# Substitutions in a nanobody designed against a YhcH/YjgK/YiaL family protein

The target was a bacterial protein of the YhcH/YjgK/YiaL family.

Target sequence: MIVDTLANRHIYQSLSPRIATALAHLATTDFSQLPVGNYPLDGDNIFVIVNDYQTKPQSTEPFEVHQKYIDVQYVVSGEEEFGYLPLADQTPSKPYFDKHDYAEFDYESNKKNASYIQLKAGMFALFFPGDMHMPGTSDSPVAVRKVVIKVKI

Starting nanobody: EVQLLESGGGEVQPGGSLRLSCAASGFTFGSYQMSWYRQAPGKQREWVSIINPAGYILYAESVKGRFTISRDNAKNTLYLQMSSLRAEDTAVYYCARIEIGRHGSYLPPGFAYWGQGTLVTVKP

The two are predicted to dock like this:
Amino acid sequence: MIVDTLANRHIYQSLSPRIATALAHLATTDFSQLPVGNYPLDGDNIFVIVNDYQTKPQSTEPFEVHQKYIDVQYVVSGEEEFGYLPLADQTPSKPYFDKHDYAEFDYESNKKNASYIQLKAGMFALFFPGDMHMPGTSDSPVAVRKVVIKVKI
Amino acid sequence: EVQLLESGGGEVQPGGSLRLSCAASGFTFGSYQMSWYRQAPGKQREWVSIINPAGYILYAESVKGRFTISRDNAKNTLYLQMSSLRAEDTAVYYCARIEIGRHGSYLPPGFAYWGQGTLVTVKP
């Protein structure tokens, strides 16, 4: 898992060509003008999700993992907290669903072992396979515009 | 039950035109991002065009200026007007409803509801 400001994106460009493309796209696009939707950047290999939502309490949210795609999550406006812990031997509450590329893990069983990090406007996070993450939370509802770029492994 | 039914495929000469239709049922059509995809024989399925509920439209570079996507929410129908067709446009064309994942995220294109497809053949 990586968390940084978009200004520091050059540190991470060598991780893969697709990650470099995703980070460059974040830096060169005005997402305040783009409607909520799904926008291909490189076929099935890289696509861009623009979403607006209200944050929810941690206790209402599961942790999740992906196996086929890396998440590049970027906050355009607002702020949220995400929970993080490494995947090891935890038992899923919902087994991996291949069609939608996710598995879920119960909050109550995992909350003590997680780290919680603020993701503010202009910041991004990278979630790799093996990064259990619980985004989109805060103590009180906050309006967030978030971009998630899915990068195929 | 969600149903997407494509029609309007056929054989056409290079430079010709076709209009594809996708009849949708079983959901609130106007609330969803709709897309056209195509798959040529032996190739991966590729994105062609998107139209979202707000009317924002995007095209793949290979079809920009030749293809026009539109929707009629009153008739629950998605359209693709294809012109200046080329041999490389030969493919099965699919209508897709894009799914929203957890936290309002859309799923990868391979996880949409798909129609059964309509074949477009551009003769050599």

The site on the target comprised the L34 to P40 segment, a strand surface bearing F47, I49, N51 and Y53, the acidic residues E61 and E64, and a helical patch at K99 and H100. Numbering is sequential along each chain and follows no antibody scheme.

All structures and outcomes were computed, and none was confirmed by experiment. Each mutant was made from and compared with the reference, the best design up to that point. Substitutions were always in the nanobody.

## Q33N and F111T

Q33 in CDR1 lay against target N38 and hydrogen-bonded to its backbone, while F111 in CDR3 touched target H100. The double mutant was predicted to bind more weakly and could not be placed reliably. The smaller side chains may have fallen short of their partners, but neither substitution was tested alone.

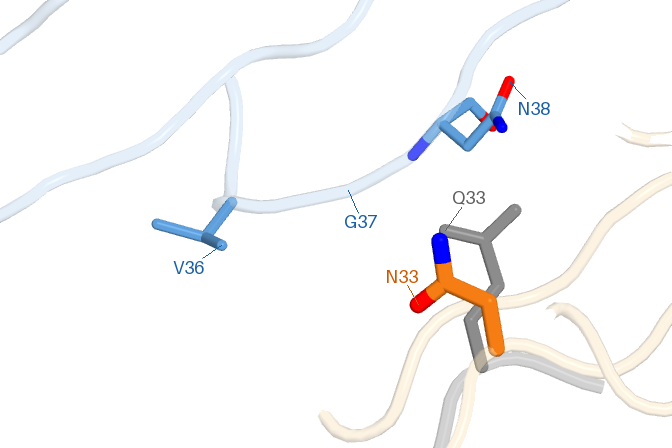
Q33N near target V36, G37 and N38, with the old side chain gray, the new one orange and target residues blue. Throughout, dashed lines are the polar contacts of just the one model drawn; the text follows the consensus of the predictions, so the two can differ.

## Y56R and P108A

Y56 in CDR2 rested on target L34, P35 and Y39, and P108 in CDR3 grazed target F47 and Y69. Predicted binding was weaker, with no dependable binding geometry. Arginine may have suited the largely nonpolar patch poorly, or alanine may have loosened CDR3.

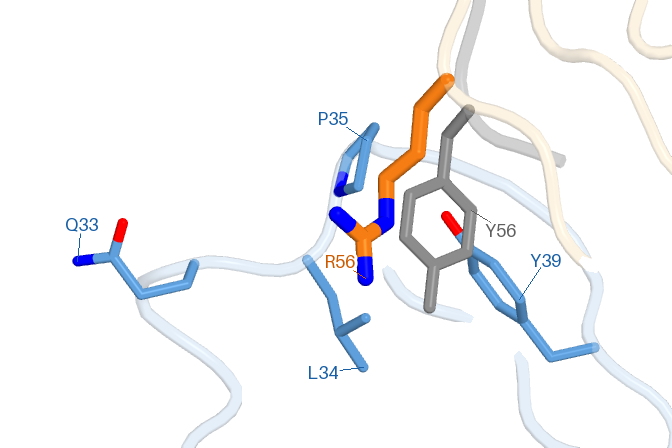
Y56R beside the target's Q33, L34, P35 and Y39.

## N52Y

N52 in CDR2 touched target P35 and hydrogen-bonded to target Y39. With tyrosine there, the nanobody was predicted to bind more weakly. Its placement was uncertain, but the ring was plausibly too bulky for the space that the small amide had occupied.

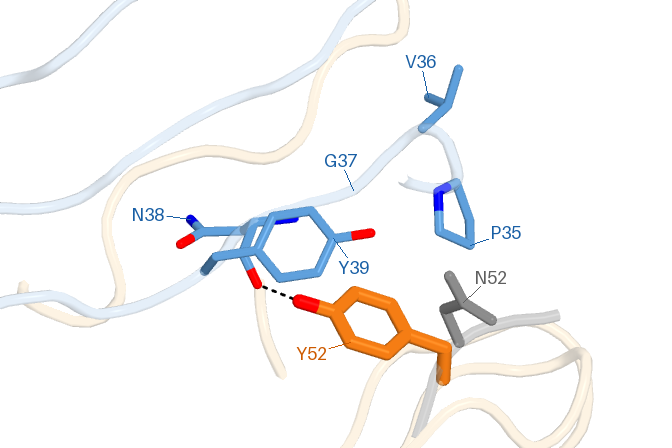
N52Y alongside target P35 to Y39.

## L107N

L107 in CDR3 made only marginal contact with target F47 and N38. Asparagine left predicted binding about the same. It settled against target F47, and nanobody I100 reached target G37, but nanobody N52 lost its hydrogen bond to target Y39. These changes may have offset one another.

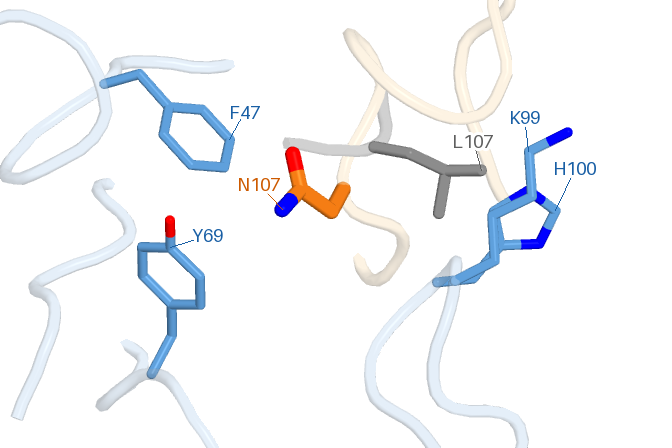
L107N with target F47, Y69, K99 and H100.

## L107T

The same leucine, loosely touching target N38 and F47, was replaced by the smaller, polar threonine. This mutant was predicted to bind about as tightly as the reference. The nanobody shifted, leaving T107 just brushing target H100. Nanobody I100 and H103 gained contacts, perhaps balancing the loss of hydrogen bonds to target Y39 and E61 and of the contact between F111 and target H100.

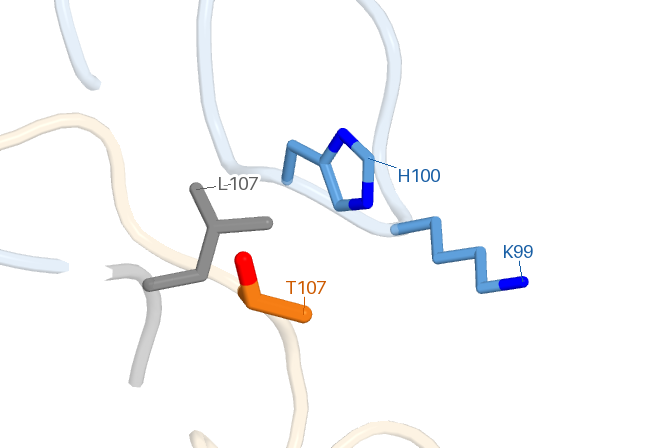
L107T near target K99 and H100.

## N52D and R102S

N52 hydrogen-bonded to target Y39, while R102 in CDR3 formed a salt bridge with target E61 and touched target P62. The mutant was predicted to bind more weakly, and its orientation was unresolved. Serine could not have kept the salt bridge, and aspartate lacks the amide's hydrogen-bond donor, so either substitution could have been responsible.

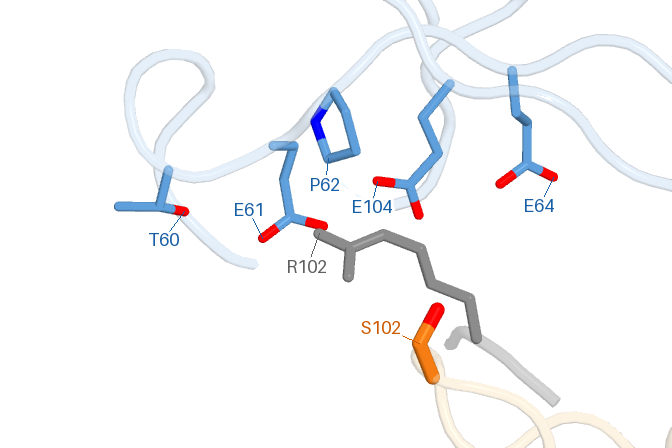
R102S, with the mutant overlaid on the reference pose, near target E61, P62 and E64.

## I98N and H103M

In CDR3, I98 touched target N38, and H103 hydrogen-bonded to target E61 while contacting target P135. Predicted binding changed little. The mutant could not be positioned with confidence, however, so this was weak evidence that either side chain was dispensable.

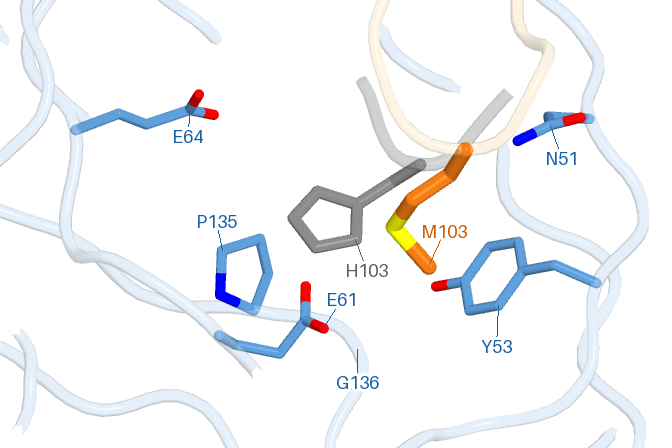
H103M among target Y53, E61, E64 and P135.

## L107G and P109E

L107 skimmed target N38 and F47, and P109 in CDR3 lay on that same phenylalanine. The pair made no appreciable difference to predicted binding, so the starting design remained the reference. G107 formed a backbone-to-backbone hydrogen bond with target H100, and E109 touched target K99 but sat near the like-charged target D98. That repulsion, with lost contacts at nanobody H103 and F111, may have cancelled the gains.

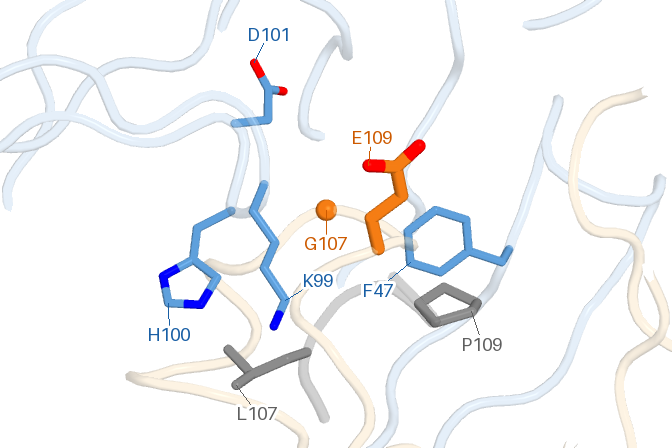
L107G and P109E, with the old nanobody overlaid on the new pose, near target F47, K99, H100 and D101.

## G101P

G101 in CDR3 had no persistent contact with the target. The proline mutant was predicted to bind more tightly and became the reference. P101 lay against target I49 and made a backbone hydrogen bond to target N51, while nanobody I100 gained contact with target G37. Proline probably supplied nonpolar surface and restricted a flexible loop to a suitable shape.

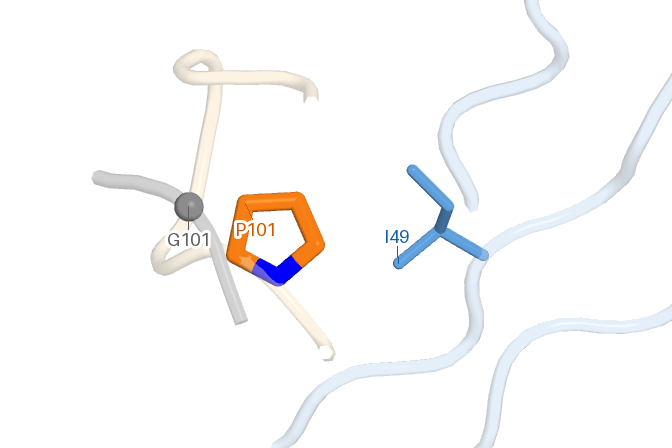
G101P beside target I49.

## H103Y and P109E

In the new reference, H103 touched target Y53 and P109 touched target F47. Tighter binding was predicted, and both substitutions were carried forward. Y103 spread across target Y53, P135 and G136 and hydrogen-bonded to target E61. E109 only grazed target K99, while nanobody P108 gained contact with target F47. Tyrosine's larger ring and hydroxyl offered a plausible explanation, but its contribution was not isolated.

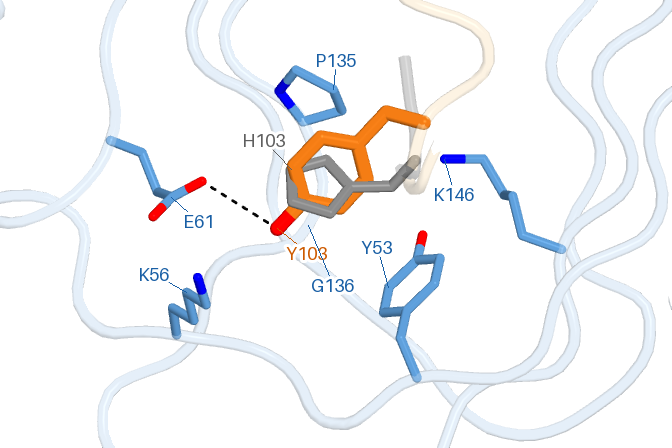
H103Y with target Y53, E61, P135 and G136.

## A54D

A54 in CDR2 rested on target P35. Aspartate was about neutral for predicted binding and was not retained. It kept that contact, and the backbone of nanobody R102 gained a hydrogen bond to target N51. The added charge may have remained exposed to solvent.

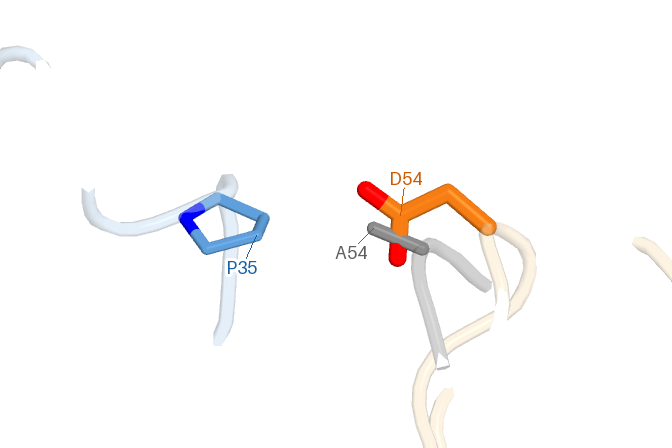
A54D next to target P35.

## P108L

P108 now lay against target N38 and F47. The leucine mutant was predicted to bind more weakly. L108 contacted target H100 instead, suggesting that proline's compact, constrained ring had helped hold this part of CDR3 against the strand surface.

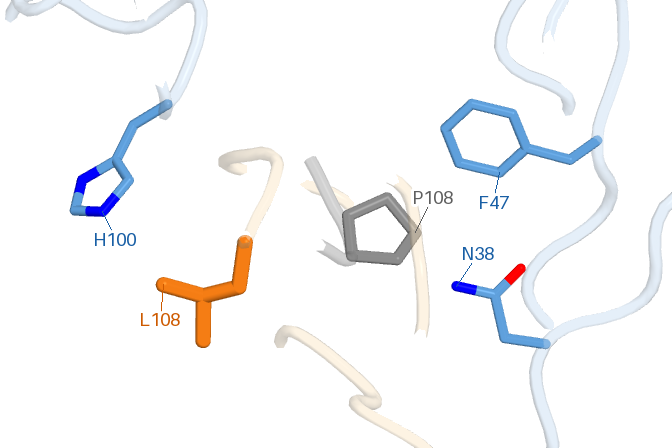
P108L with target N38, F47 and H100.

## L107G

By this stage L107 touched target F47, Y69, H100 and D101 and shared a backbone hydrogen bond with that histidine. The glycine mutant was predicted to bind far more tightly and became the reference. G107 kept the bond, while its neighbors gained interactions: S105 a backbone hydrogen bond to target H66, G110 one to the backbone of target K99, and P108 a contact with target D44.

Removing the side chain probably let the loop seat more closely. Glycine had brought no net gain alongside P109E earlier, so its benefit may have depended on P101, Y103 or both.

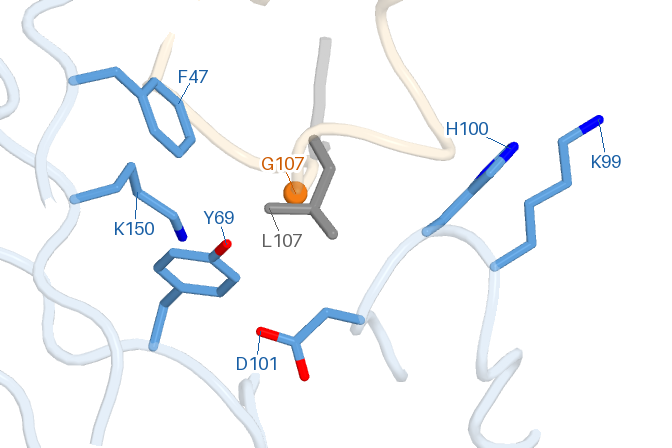
L107G among target F47, Y69, K99, H100 and D101.

## G30S

G30 in CDR1 made no lasting target contact. Predicted binding was essentially unchanged with serine, which was not kept. S30 also failed to engage the target, consistent with a position outside the interface.

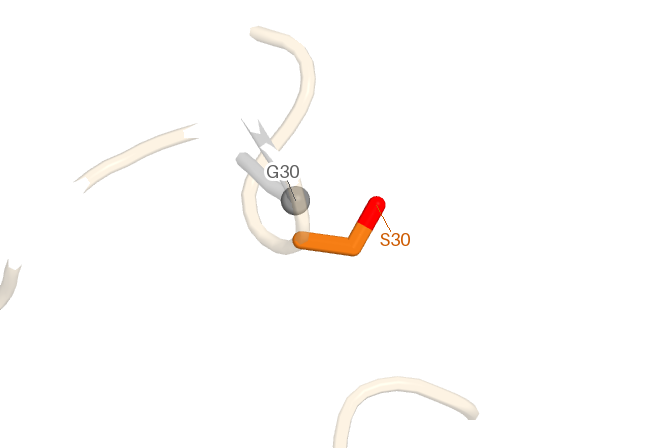
G30S, with no target residue close enough to be drawn.

## G107K

G107 met target H100 through a hydrogen bond between their backbones. With lysine, the nanobody was predicted to bind far more weakly. K107 touched target Y69 but approached the positively charged target K68, and nanobody Q33 and R102 lost contacts. Charge repulsion and added bulk probably unseated the loop.

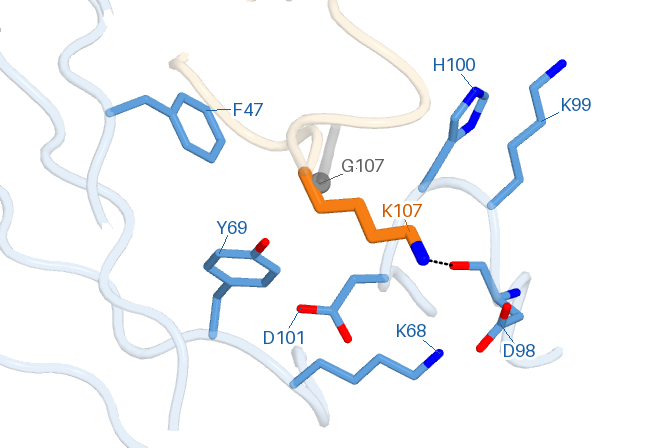
G107K near target K68, Y69 and H100.

## Y56F and E109F

Y56 covered target L34, P35 and Y39, and E109 lay against target K99. Weaker binding was predicted for the pair. F56 preserved those contacts, whereas F109 scarcely reached target D44 and K99. Losing a negative charge near the lysine may have mattered, although a role for the missing tyrosine hydroxyl could not be excluded.

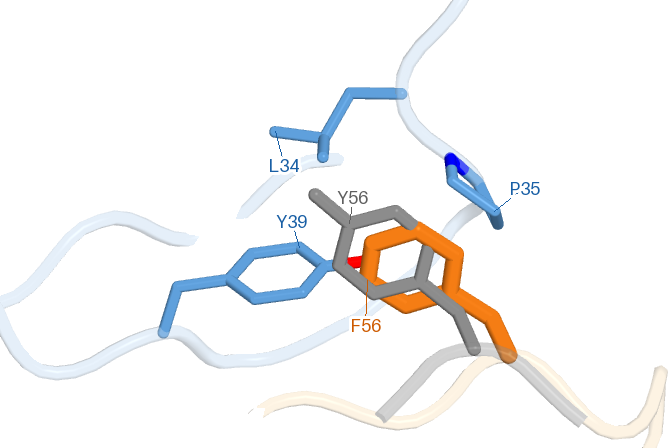
Y56F beside target L34, P35 and Y39.

## I98L and Y103R

I98 touched target N38, while Y103 lay on target Y53, P135 and G136 and hydrogen-bonded to target E61. This mutant was predicted to bind far more weakly. R103 formed salt bridges with target E61 and E64 but no longer touched target Y53 or G136. L98 hardly reached target N38, and nanobody Y56 and R102 lost contacts. The new charge pairs apparently could not compensate for a poorer fit, though each substitution's share was unknown.

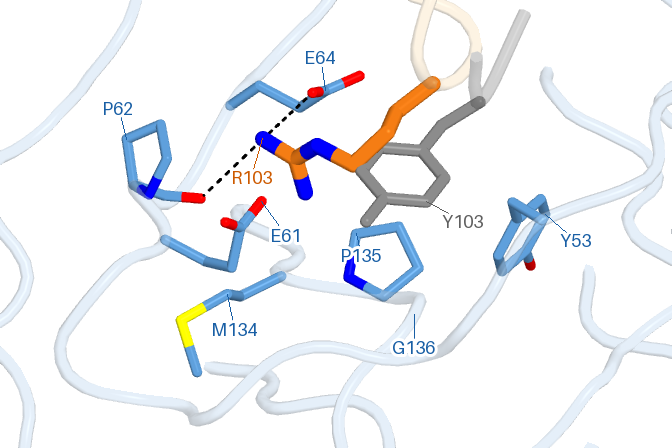
Y103R among target Y53, E61, E64, P135 and G136.

## The final design

The best design carried G101P, H103Y, L107G and P109E, all in CDR3. It was predicted to bind far more tightly than the starting nanobody, with a confidently modelled interface.

Final sequence: EVQLLESGGGEVQPGGSLRLSCAASGFTFGSYQMSWYRQAPGKQREWVSIINPAGYILYAESVKGRFTISRDNAKNTLYLQMSSLRAEDTAVYYCARIEIPRYGSYGPEGFAYWGQGTLVTVKP

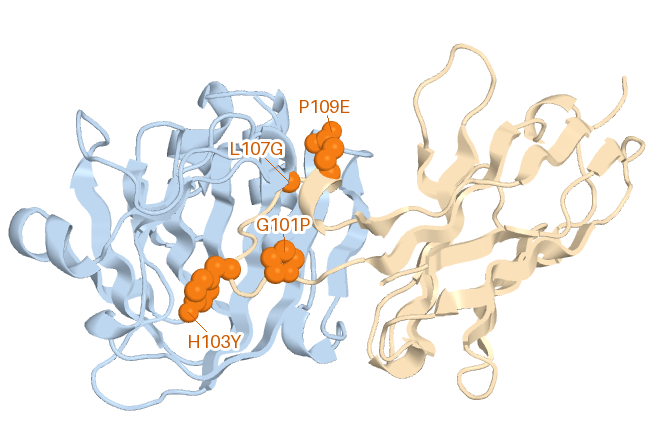
The final complex, with the target pale blue, the nanobody pale orange and side chains that differ from the start as orange spheres.

## What the predictions favored

The predictions favored a CDR3 shaped to follow the target closely: proline at 101 against target I49, glycine at 107 beside target H100, and proline at 108 on target F47. This arrangement accompanied hydrogen bonds from the loop's backbone to target N51, H66, K99, H100 and K150. Tyrosine at 103, by target Y53 and E61, and glutamate at 109, by target K99, were favored as a pair.

Elsewhere, the best design kept Q33, I98 and F111 on target N38, a small amide at 52, an aromatic ring at 56 over target L34, P35 and Y39, and arginine at 102. Evidence for most of these came only from double mutants.

The predictions argued against a bulky ring at 52, a long positive side chain at 107 and leucine at 108. They also cautioned against trading a close fit for additional salt bridges.